# Fitting an antibody Fv to an RRM domain of hnRNP M

How does a binder grip a surface that is partly oily and partly charged? The site on this RNA recognition motif (RRM) of human heterogeneous nuclear ribonucleoprotein M sets exposed hydrophobic side chains on β-strands beside loops crowded with acidic and basic residues. Covering hydrophobic groups is generally favorable, but taking water away from a charge has a cost that new interactions must repay.

Target sequence: STVFVANLDYKVGWKKLKEVFSMAGVVVRADILEDKDGKSRGIGTVTFEQSIEAVQAISMFNGQLLFDRPMHVKMDER

Starting Fv: VH: QVQLVQSGAEVKKPGASVKVSCKASGYSSSLIFINWVRQAPGQGLEWMGEIIWQLDFPYYDEKFQGRVTMTRDTSISTAYMELSRLRSDDTAVYYCARSELDDDSAFPYWGQGTTVTVSS VL: DIQMTQSPSFLSASVGDRVTITCRASQSIKTILAWYQQKPEKAPKRLIYKASTLLSGVPSRFSGSGSGTEFTLTISSLQPEDFATYYCQQIKEVPYTFGQGTKLEIK

A model of the two together, with the target as the first chain:
Amino acid sequence: STVFVANLDYKVGWKKLKEVFSMAGVVVRADILEDKDGKSRGIGTVTFEQSIEAVQAISMFNGQLLFDRPMHVKMDER
Amino acid sequence: QVQLVQSGAEVKKPGASVKVSCKASGYSSSLIFINWVRQAPGQGLEWMGEIIWQLDFPYYDEKFQGRVTMTRDTSISTAYMELSRLRSDDTAVYYCARSELDDDSAFPYWGQGTTVTVSS
Amino acid sequence: DIQMTQSPSFLSASVGDRVTITCRASQSIKTILAWYQQKPEKAPKRLIYKASTLLSGVPSRFSGSGSGTEFTLTISSLQPEDFATYYCQQIKEVPYTFGQGTKLEIK
Repeated sequence: STVFVANLDYKVGWKKLKEVFSMAGVVVRADILEDKDGKSRGIGTVTFEQSIEAVQAISMFNGQLLFDRPMHVKMDER
Repeated sequence: QVQLVQSGAEVKKPGASVKVSCKASGYSSSLIFINWVRQAPGQGLEWMGEIIWQLDFPYYDEKFQGRVTMTRDTSISTAYMELSRLRSDDTAVYYCARSELDDDSAFPYWGQGTTVTVSS
Repeated sequence: DIQMTQSPSFLSASVGDRVTITCRASQSIKTILAWYQQKPEKAPKRLIYKASTLLSGVPSRFSGSGSGTEFTLTISSLQPEDFATYYCQQIKEVPYTFGQGTKLEIK
């Protein structure tokens, strides 16, 4: 029930990510991924309560602009 | 353990394309980045781009934008780099190298290299 | 793009010598820099990451230092197996550029 979100502007924090993705469902957790040195690659995760909400989020947001950058949204299938 | 095995040497004419494969073994719970680096004869290392394995999402160096395509096939654990409209100065050894997001080390794992020769 | 400049491009030295290779970044990369060793017809081998962190299994005669824009790789007492080409690489931001290399040869 988790999606990856890539190509994020550096201004996007977990709160903005949660705010936006809450339109697709109940967001349990949103994170911006960084390595141990604080290096960010513009990648985050959003976990929904239900897997259908994650599927809906991909449909709604993949390719959509956030701060003038198109988001890339894919299911976390790890 | 993590092992990267690349396809064999290629000889191409100017204007053709080449597609180099990199079979990557080894599981990770972290995001995996497959990087492509080339080295012309007697020259240094040149980063070409990367693909984020789990996301199928590539980043290319601007120098190669429009000529390079990086892809992967999860069913056979293989990454690919395709370079089009080849020129003689694309003659090089092409390496794949694996890194991970949560491993703050640079490129710990490298393939053996694939020699691509472009001659008329 | 962040450009990496190594010096010297070529270095001739004897077994037992202390050598220093310098790498300069065109803008700050903090400590997000790696050093690689490459022998002829082989893939590069990582020696150091985060400017100064030595990879397990790399001999202690290798050391790295620096932050910001200036970095050094030092080999305190050269051994026969250390004759190779050395590269620095910044990994702070794409494109992950390499220095042009330093070829270390036996005198």

None of these binders has been made or tested, and all structures and binding effects are predictions. Residues are numbered sequentially along each chain, with VH and VL marking those of the binder. Each variant is built from the best design so far and compared with it.

## VL K92D

This substitution reverses a charge in CDR-L3. The starting design has no reliably modelled position on the target, so the partners of VL Lys92 are unknown.

In the prediction, K92D appears to compromise binding, and the starting design stays. The variant's placement is also uncertain, so no contact explains the loss.

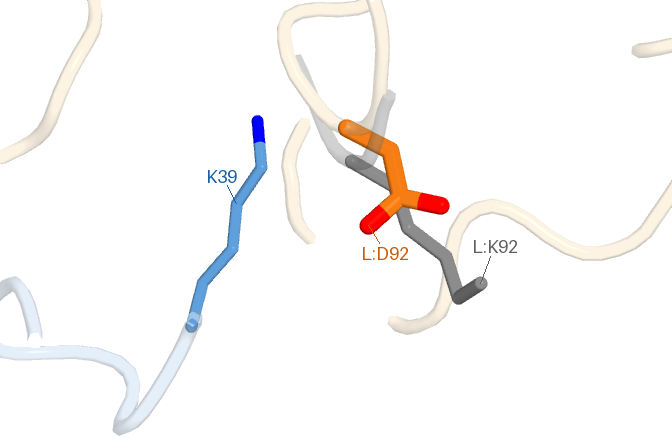
VL K92D is shown near target Lys39, with the old side chain in gray, the new one in orange and the target in blue. The close-ups each come from a single predicted structure, whose polar contacts are dashed; the description keeps to bonds found in a majority of the models.

## VH S29D/L55K/F57N/L101N

An acid enters CDR-H1, while hydrophobic residues in CDR-H2 and CDR-H3 become charged or polar. The original residues cannot be assigned contacts.

With these substitutions, the binder is expected to bind less strongly, and they are dropped. Losing hydrophobic surface may be the cause, but there is no dependable structure to confirm it.

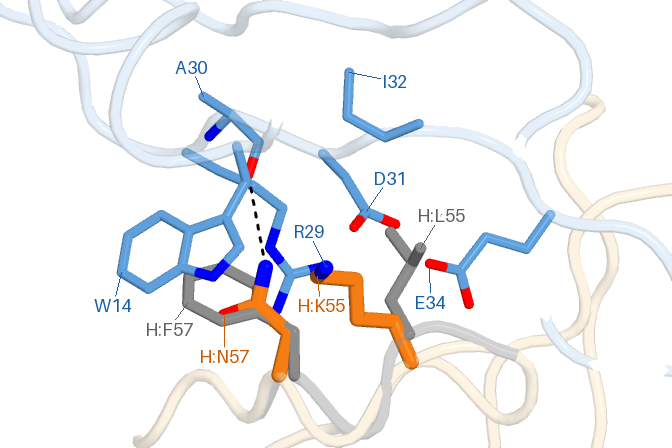
VH L55K/F57N is shown with the old binder overlaid on the new pose, near target Trp14, Arg29, Ala30, Asp31, Ile32 and Glu34.

## VH F57Y/D104E and VL I91L

These changes are conservative: an added hydroxyl in CDR-H2, a longer acid in CDR-H3 and a shifted branch in CDR-L3. Again, the original contacts are unknown.

The combination weakens predicted binding and is set aside. The model settles on no clear complex, which leaves the cause open.

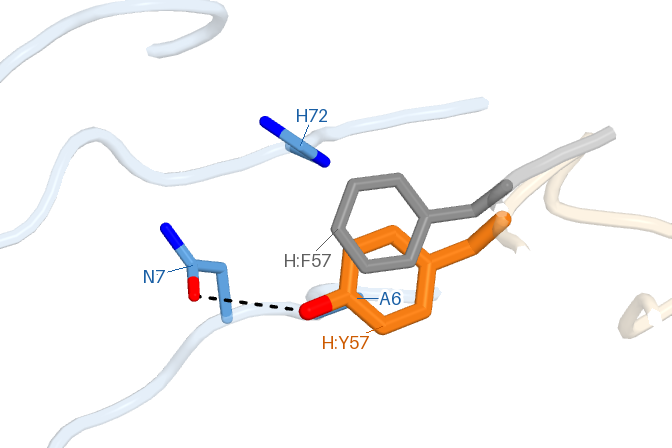
VH F57Y is shown with target Ala6, Asn7 and His72.

## VL I32Y

In CDR-L1, VL Ile32, whose partners are likewise undefined, gives way to a larger, aromatic tyrosine.

I32Y leaves the modelled hold on the target tighter, and this variant becomes the best design so far. The Fv now adopts a credible pose, with VL Tyr32 against target Lys39. A flat ring can cover the hydrocarbon stem of a lysine while leaving its charged tip in water, which may explain the gain.

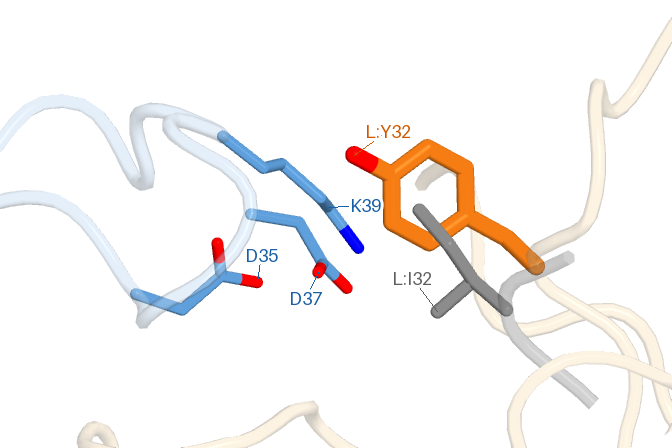
VL I32Y is shown with target Asp35, Asp37 and Lys39.

## VH D103N and VL K50N/E93R

VL Lys50, in CDR-L2, lies against target Asp37 and forms a salt bridge with it. VH Asp103 in CDR-H3 and VL Glu93 in CDR-L3 have no lasting contact with the target.

According to the calculation, this set appears to compromise binding severely, and it is discarded. The pose is no longer well defined. Removing VL Lys50 is a natural suspect, although the other two substitutions also alter charge and could share the blame.

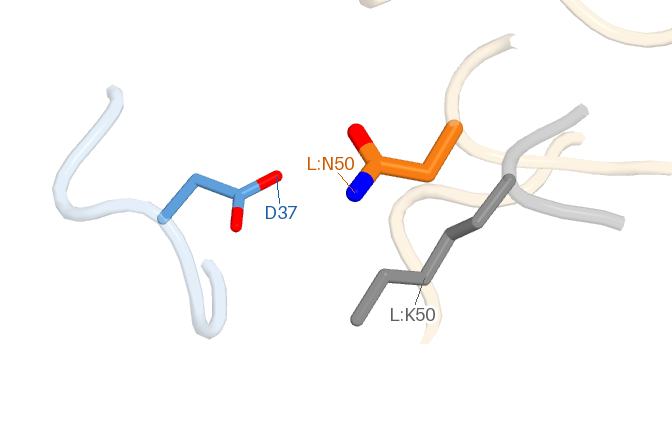
VL K50N is shown with target Asp37.

## VH S29K/Q54R/L101H

This variant changes all three VH loops. Beforehand, VH Ser29 grazes target Arg78, VH Gln54 rests against that arginine, and VH Leu101 contacts target Leu33 and Arg41.

Edited this way, the binder is predicted to bind far less strongly, so the changes are not kept. No reliable complex remains. Positive charges near target Arg78 could be repelled, and histidine may be a poor replacement for leucine's nonpolar surface, but the effects cannot be separated.

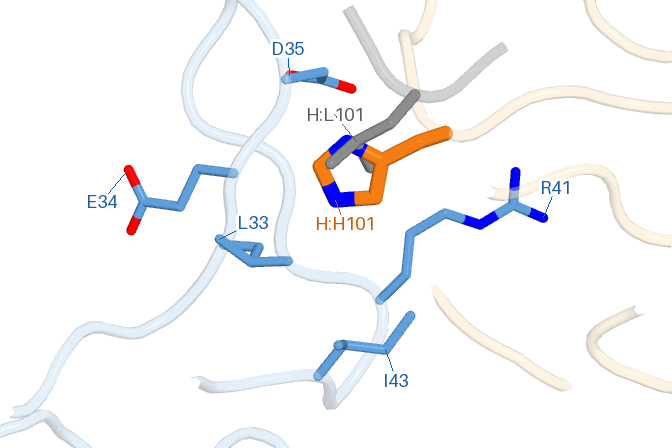
VH L101H is shown with target Leu33, Glu34, Asp35, Arg41 and Ile43.

## VL I91D

VL Ile91, in CDR-L3, forms a backbone hydrogen bond to target Lys39. Its hydrophobic side chain is exchanged for a short acid.

I91D has essentially no effect on computed binding, and the best design so far stands. The hydrogen bond survives, plausibly because a backbone interaction can tolerate a different side chain. Elsewhere, VH Tyr59 meets target Asn7 and hydrogen-bonds to its backbone, while the backbone bond of VH Leu55 moves from target His72 to Lys74.

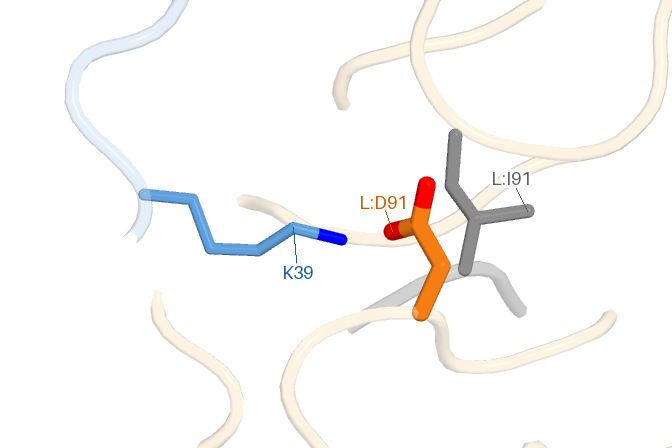
VL I91D is shown with target Lys39.

## VH L55H/L101R and VL K50H

VH Leu55 sits on target Phe4 and makes a backbone hydrogen bond to His72. VH Leu101 covers target Leu33 and Arg41, and VL Lys50 pairs with target Asp37.

These substitutions leave the predicted grip much looser and are rejected. The binder's position becomes uncertain. A likely reading is that two hydrophobic contacts and a charge pair are too much to disturb together, especially with an arginine introduced near target Arg41.

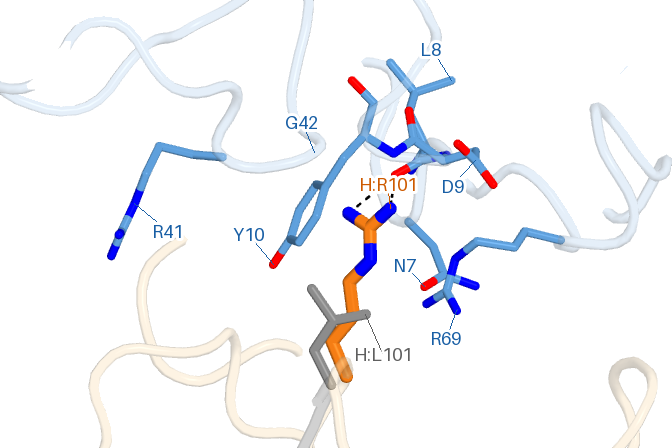
VH L101R is shown with the old binder overlaid on the new pose, near target residues including Asn7, Asp9, Tyr10, Arg41 and Arg69.

## VH I32R/L55I and VL I91D

VH Ile32, in CDR-H1, has no consistent partner on the target. VH Leu55 contacts target Phe4 and His72, and VL Ile91 has its backbone bond to target Lys39.

In the model, the trio appears to boost binding, and all three substitutions are carried forward. VH Ile55 keeps leucine's contacts and also reaches target Ala6. VL Asp91 retains the backbone bond, and VH Arg32 finds no steady partner. VL Tyr32 gains a hydrogen bond to the backbone of target Asp37, while VH Leu101 loses touch with target Arg41.

Isoleucine branches closer to the backbone and may fit the strand surface better. I91D was neutral alone, which points toward the VH changes, but neither is tried by itself.

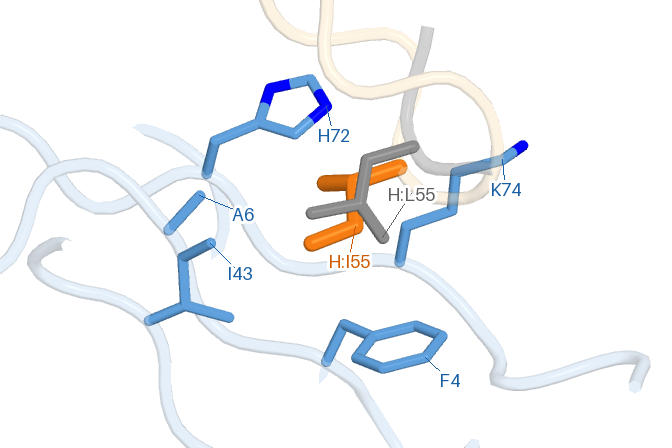
VH L55I is shown with target Phe4, Ala6, Ile43, His72 and Lys74.

## VH D104K

VH Asp104, in CDR-H3, lies close to another negative charge, target Asp37. Lysine reverses its sign.

With D104K, the binder is expected to bind about as strongly as before, so the aspartate stays. VH Lys104 and VL Tyr49 both lean on target Lys36, VH Ile55 reaches target Ile43, and VH Ser29 gains a backbone hydrogen bond to target Arg78. However, VL Lys50 loses its salt bridge to target Asp37, so gains and losses may cancel.

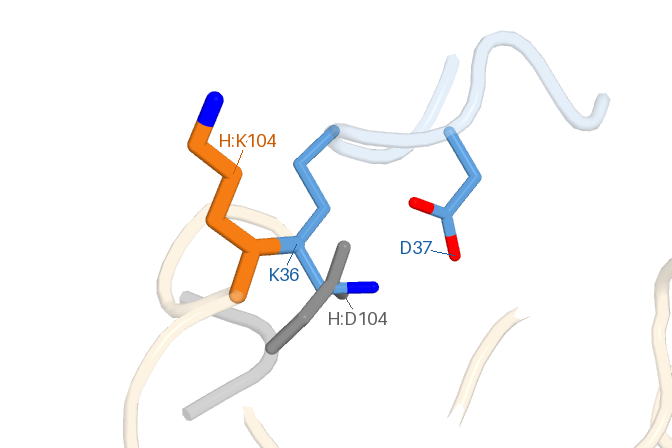
VH D104K is shown with target Lys36 and Asp37.

## VH Q54E/E100D and VL K92D

VH Gln54, in CDR-H2, now only brushes target Phe4, Lys74 and Arg78. VH Glu100, in CDR-H3, makes no stable contact, and VL Lys92 skims target Lys39.

The set has no clear effect on predicted binding and is not adopted. VH Glu54 settles against target Arg78, VH Asp100 stays unengaged, and VL Asp92 hardly reaches target Lys39. VL Asp91 gains a salt bridge to that lysine and VL Tyr96 meets target Arg41, but VL Tyr32 loses its hydrogen bond to target Asp37. The contacts seem to rearrange without a net benefit.

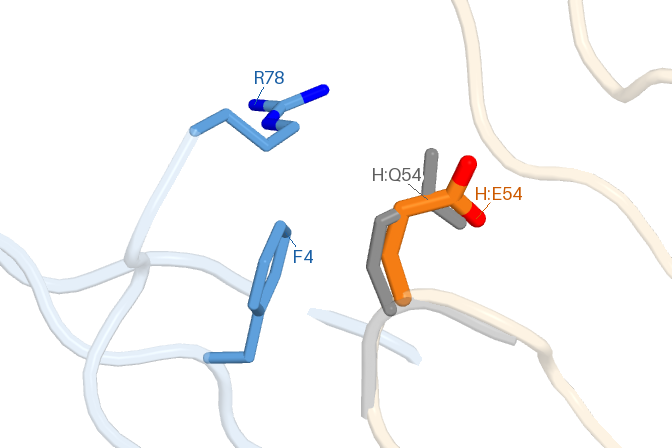
VH Q54E is shown with target Phe4 and Arg78.

## VH Q54E/E100D/D103S and VL K92D

The same three substitutions are joined by D103S in CDR-H3. VH Asp103 has only a glancing contact with target Lys36.

Together they leave the computed hold slightly tighter, giving a new best design so far. VH Glu54 lies against target Phe4 and Arg78, and VL Asp92 engages target Lys39 through both a salt bridge and a backbone hydrogen bond. VH Asp100 still has no steady partner, and VL Tyr32 again loses its hydrogen bond.

Only D103S separates this variant from the previous one. Since the serine still just grazes target Lys36, its small contribution may be indirect. Context also seems to matter for VL K92D, which was unfavorable alone in the starting design.

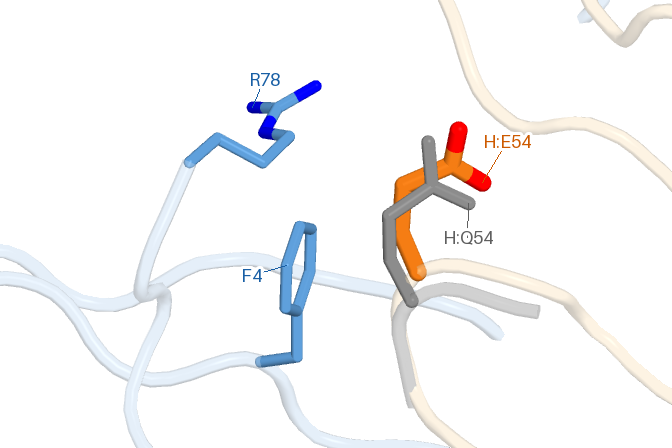
VH Q54E is shown in this variant beside target Phe4 and Arg78.

## VH I55L and VL Y32I/D92K

Three positions return to their starting residues. Before the change, VH Ile55 covers target Phe4 and Ala6, VL Tyr32 rests on target Lys39, and VL Asp92 holds that lysine by a salt bridge and a backbone bond.

By the prediction, the reversal appears to be neutral, and the best design so far is retained. VH Leu55 contacts target Phe4 and makes a backbone bond to His72, VL Ile32 still lies against target Lys39, and VL Lys92 lightly touches target Tyr10 and Lys39. VL Asp91 now bridges to Lys39, though it also nears the like charge of target Asp37. VH Ser103 gains a backbone bond to target Lys36, while VH Phe57 leaves target Ala6 and VL Lys50 loses its salt bridge.

The neighboring acid may compensate for the loss of VL Asp92. VL Tyr32, helpful earlier, seems dispensable in this setting.

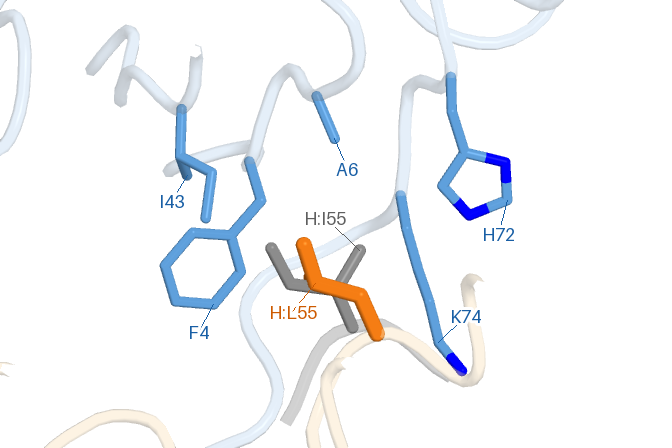
VH I55L is shown with target Phe4, Ala6, Ile43, His72 and Lys74.

## VL K50Y

An uncharged ring replaces VL Lys50, which lies along target Asp37 and pairs with its charge.

With this substitution, the binder is predicted to bind less strongly, so lysine is kept. VL Tyr50 touches target Asp37 but cannot form a salt bridge. VL Tyr49 gains packing and a hydrogen bond with target Lys36, whereas VH Ile55 loses target Ala6 and VL Asp92 loses its backbone bond to target Lys39.

The missing bridge is unlikely to be the whole explanation, because two neutral variants also lack it. Both keep the lysine, so a positive charge near this acidic stretch may matter more than the exact pairing.

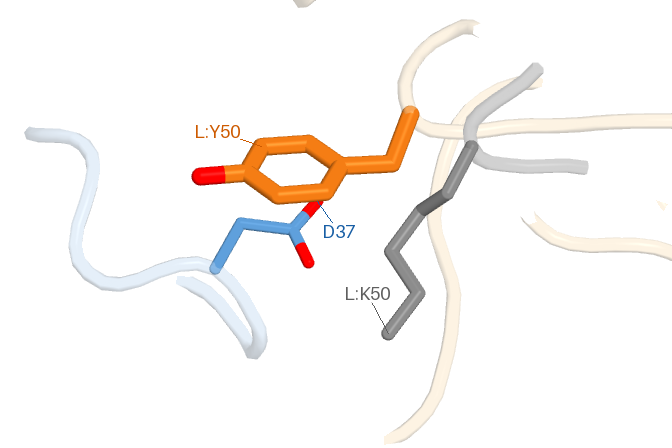
VL K50Y is shown with target Asp37.

## VH F33W

VH Phe33, in CDR-H1, rests on target Arg41 and Ile43. Tryptophan enlarges its ring system.

F33W makes no appreciable difference to modelled binding, and phenylalanine stays. VH Trp33 touches the same two residues, and VH Ile55 additionally reaches target Ile43. The smaller ring probably covers this patch well enough.

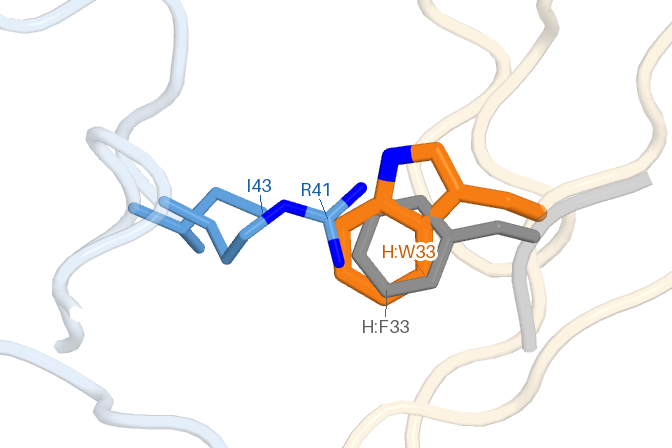
VH F33W is shown with target Arg41 and Ile43.

## The resulting design and what the target favors

The best design overall carries VH I32R/Q54E/L55I/E100D/D103S and VL I32Y/I91D/K92D. It is predicted to bind far better than the starting Fv, with moderate confidence in the modelled interface.

Final Fv: VH: QVQLVQSGAEVKKPGASVKVSCKASGYSSSLRFINWVRQAPGQGLEWMGEIIWEIDFPYYDEKFQGRVTMTRDTSISTAYMELSRLRSDDTAVYYCARSDLDSDSAFPYWGQGTTVTVSS VL: DIQMTQSPSFLSASVGDRVTITCRASQSIKTYLAWYQQKPEKAPKRLIYKASTLLSGVPSRFSGSGSGTEFTLTISSLQPEDFATYYCQQDDEVPYTFGQGTKLEIK

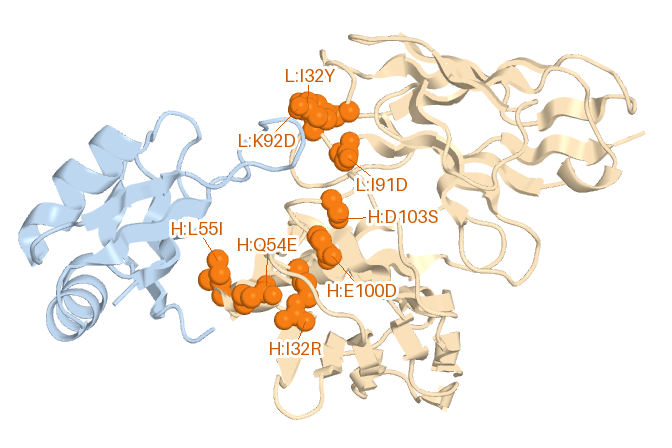
The whole final complex is shown with the target in pale blue, the binder in pale orange and side chains that differ from the start as orange spheres.

The predictions favor a largely hydrophobic VH surface over the target's strands. VH Leu31, Phe33, Ile52, Ile55 and Phe57 together cover target Phe4, Ala6 and Ile43 and their neighbors, while VH Leu101 lies along target Leu33, Glu34 and Asp35. VH position 33 accepts phenylalanine or tryptophan, and position 55 suits a branched aliphatic residue.

Around that core, they favor complementary charges. VL Lys50 faces target Asp37, and VH Glu54 sits by target Arg78. Target Arg41 takes a salt bridge from VH Glu50 and a hydrogen bond from VL Tyr96, although neither position is varied. Target Lys39 is best served by packing from VL position 32, together with backbone hydrogen bonding and an acid at VL position 91 or 92.

The predictions argue against replacing VL Lys50. They also disfavor polar or charged residues at VH positions 55 and 101, and added positive charge near target Arg78, although that evidence comes only from combined substitutions.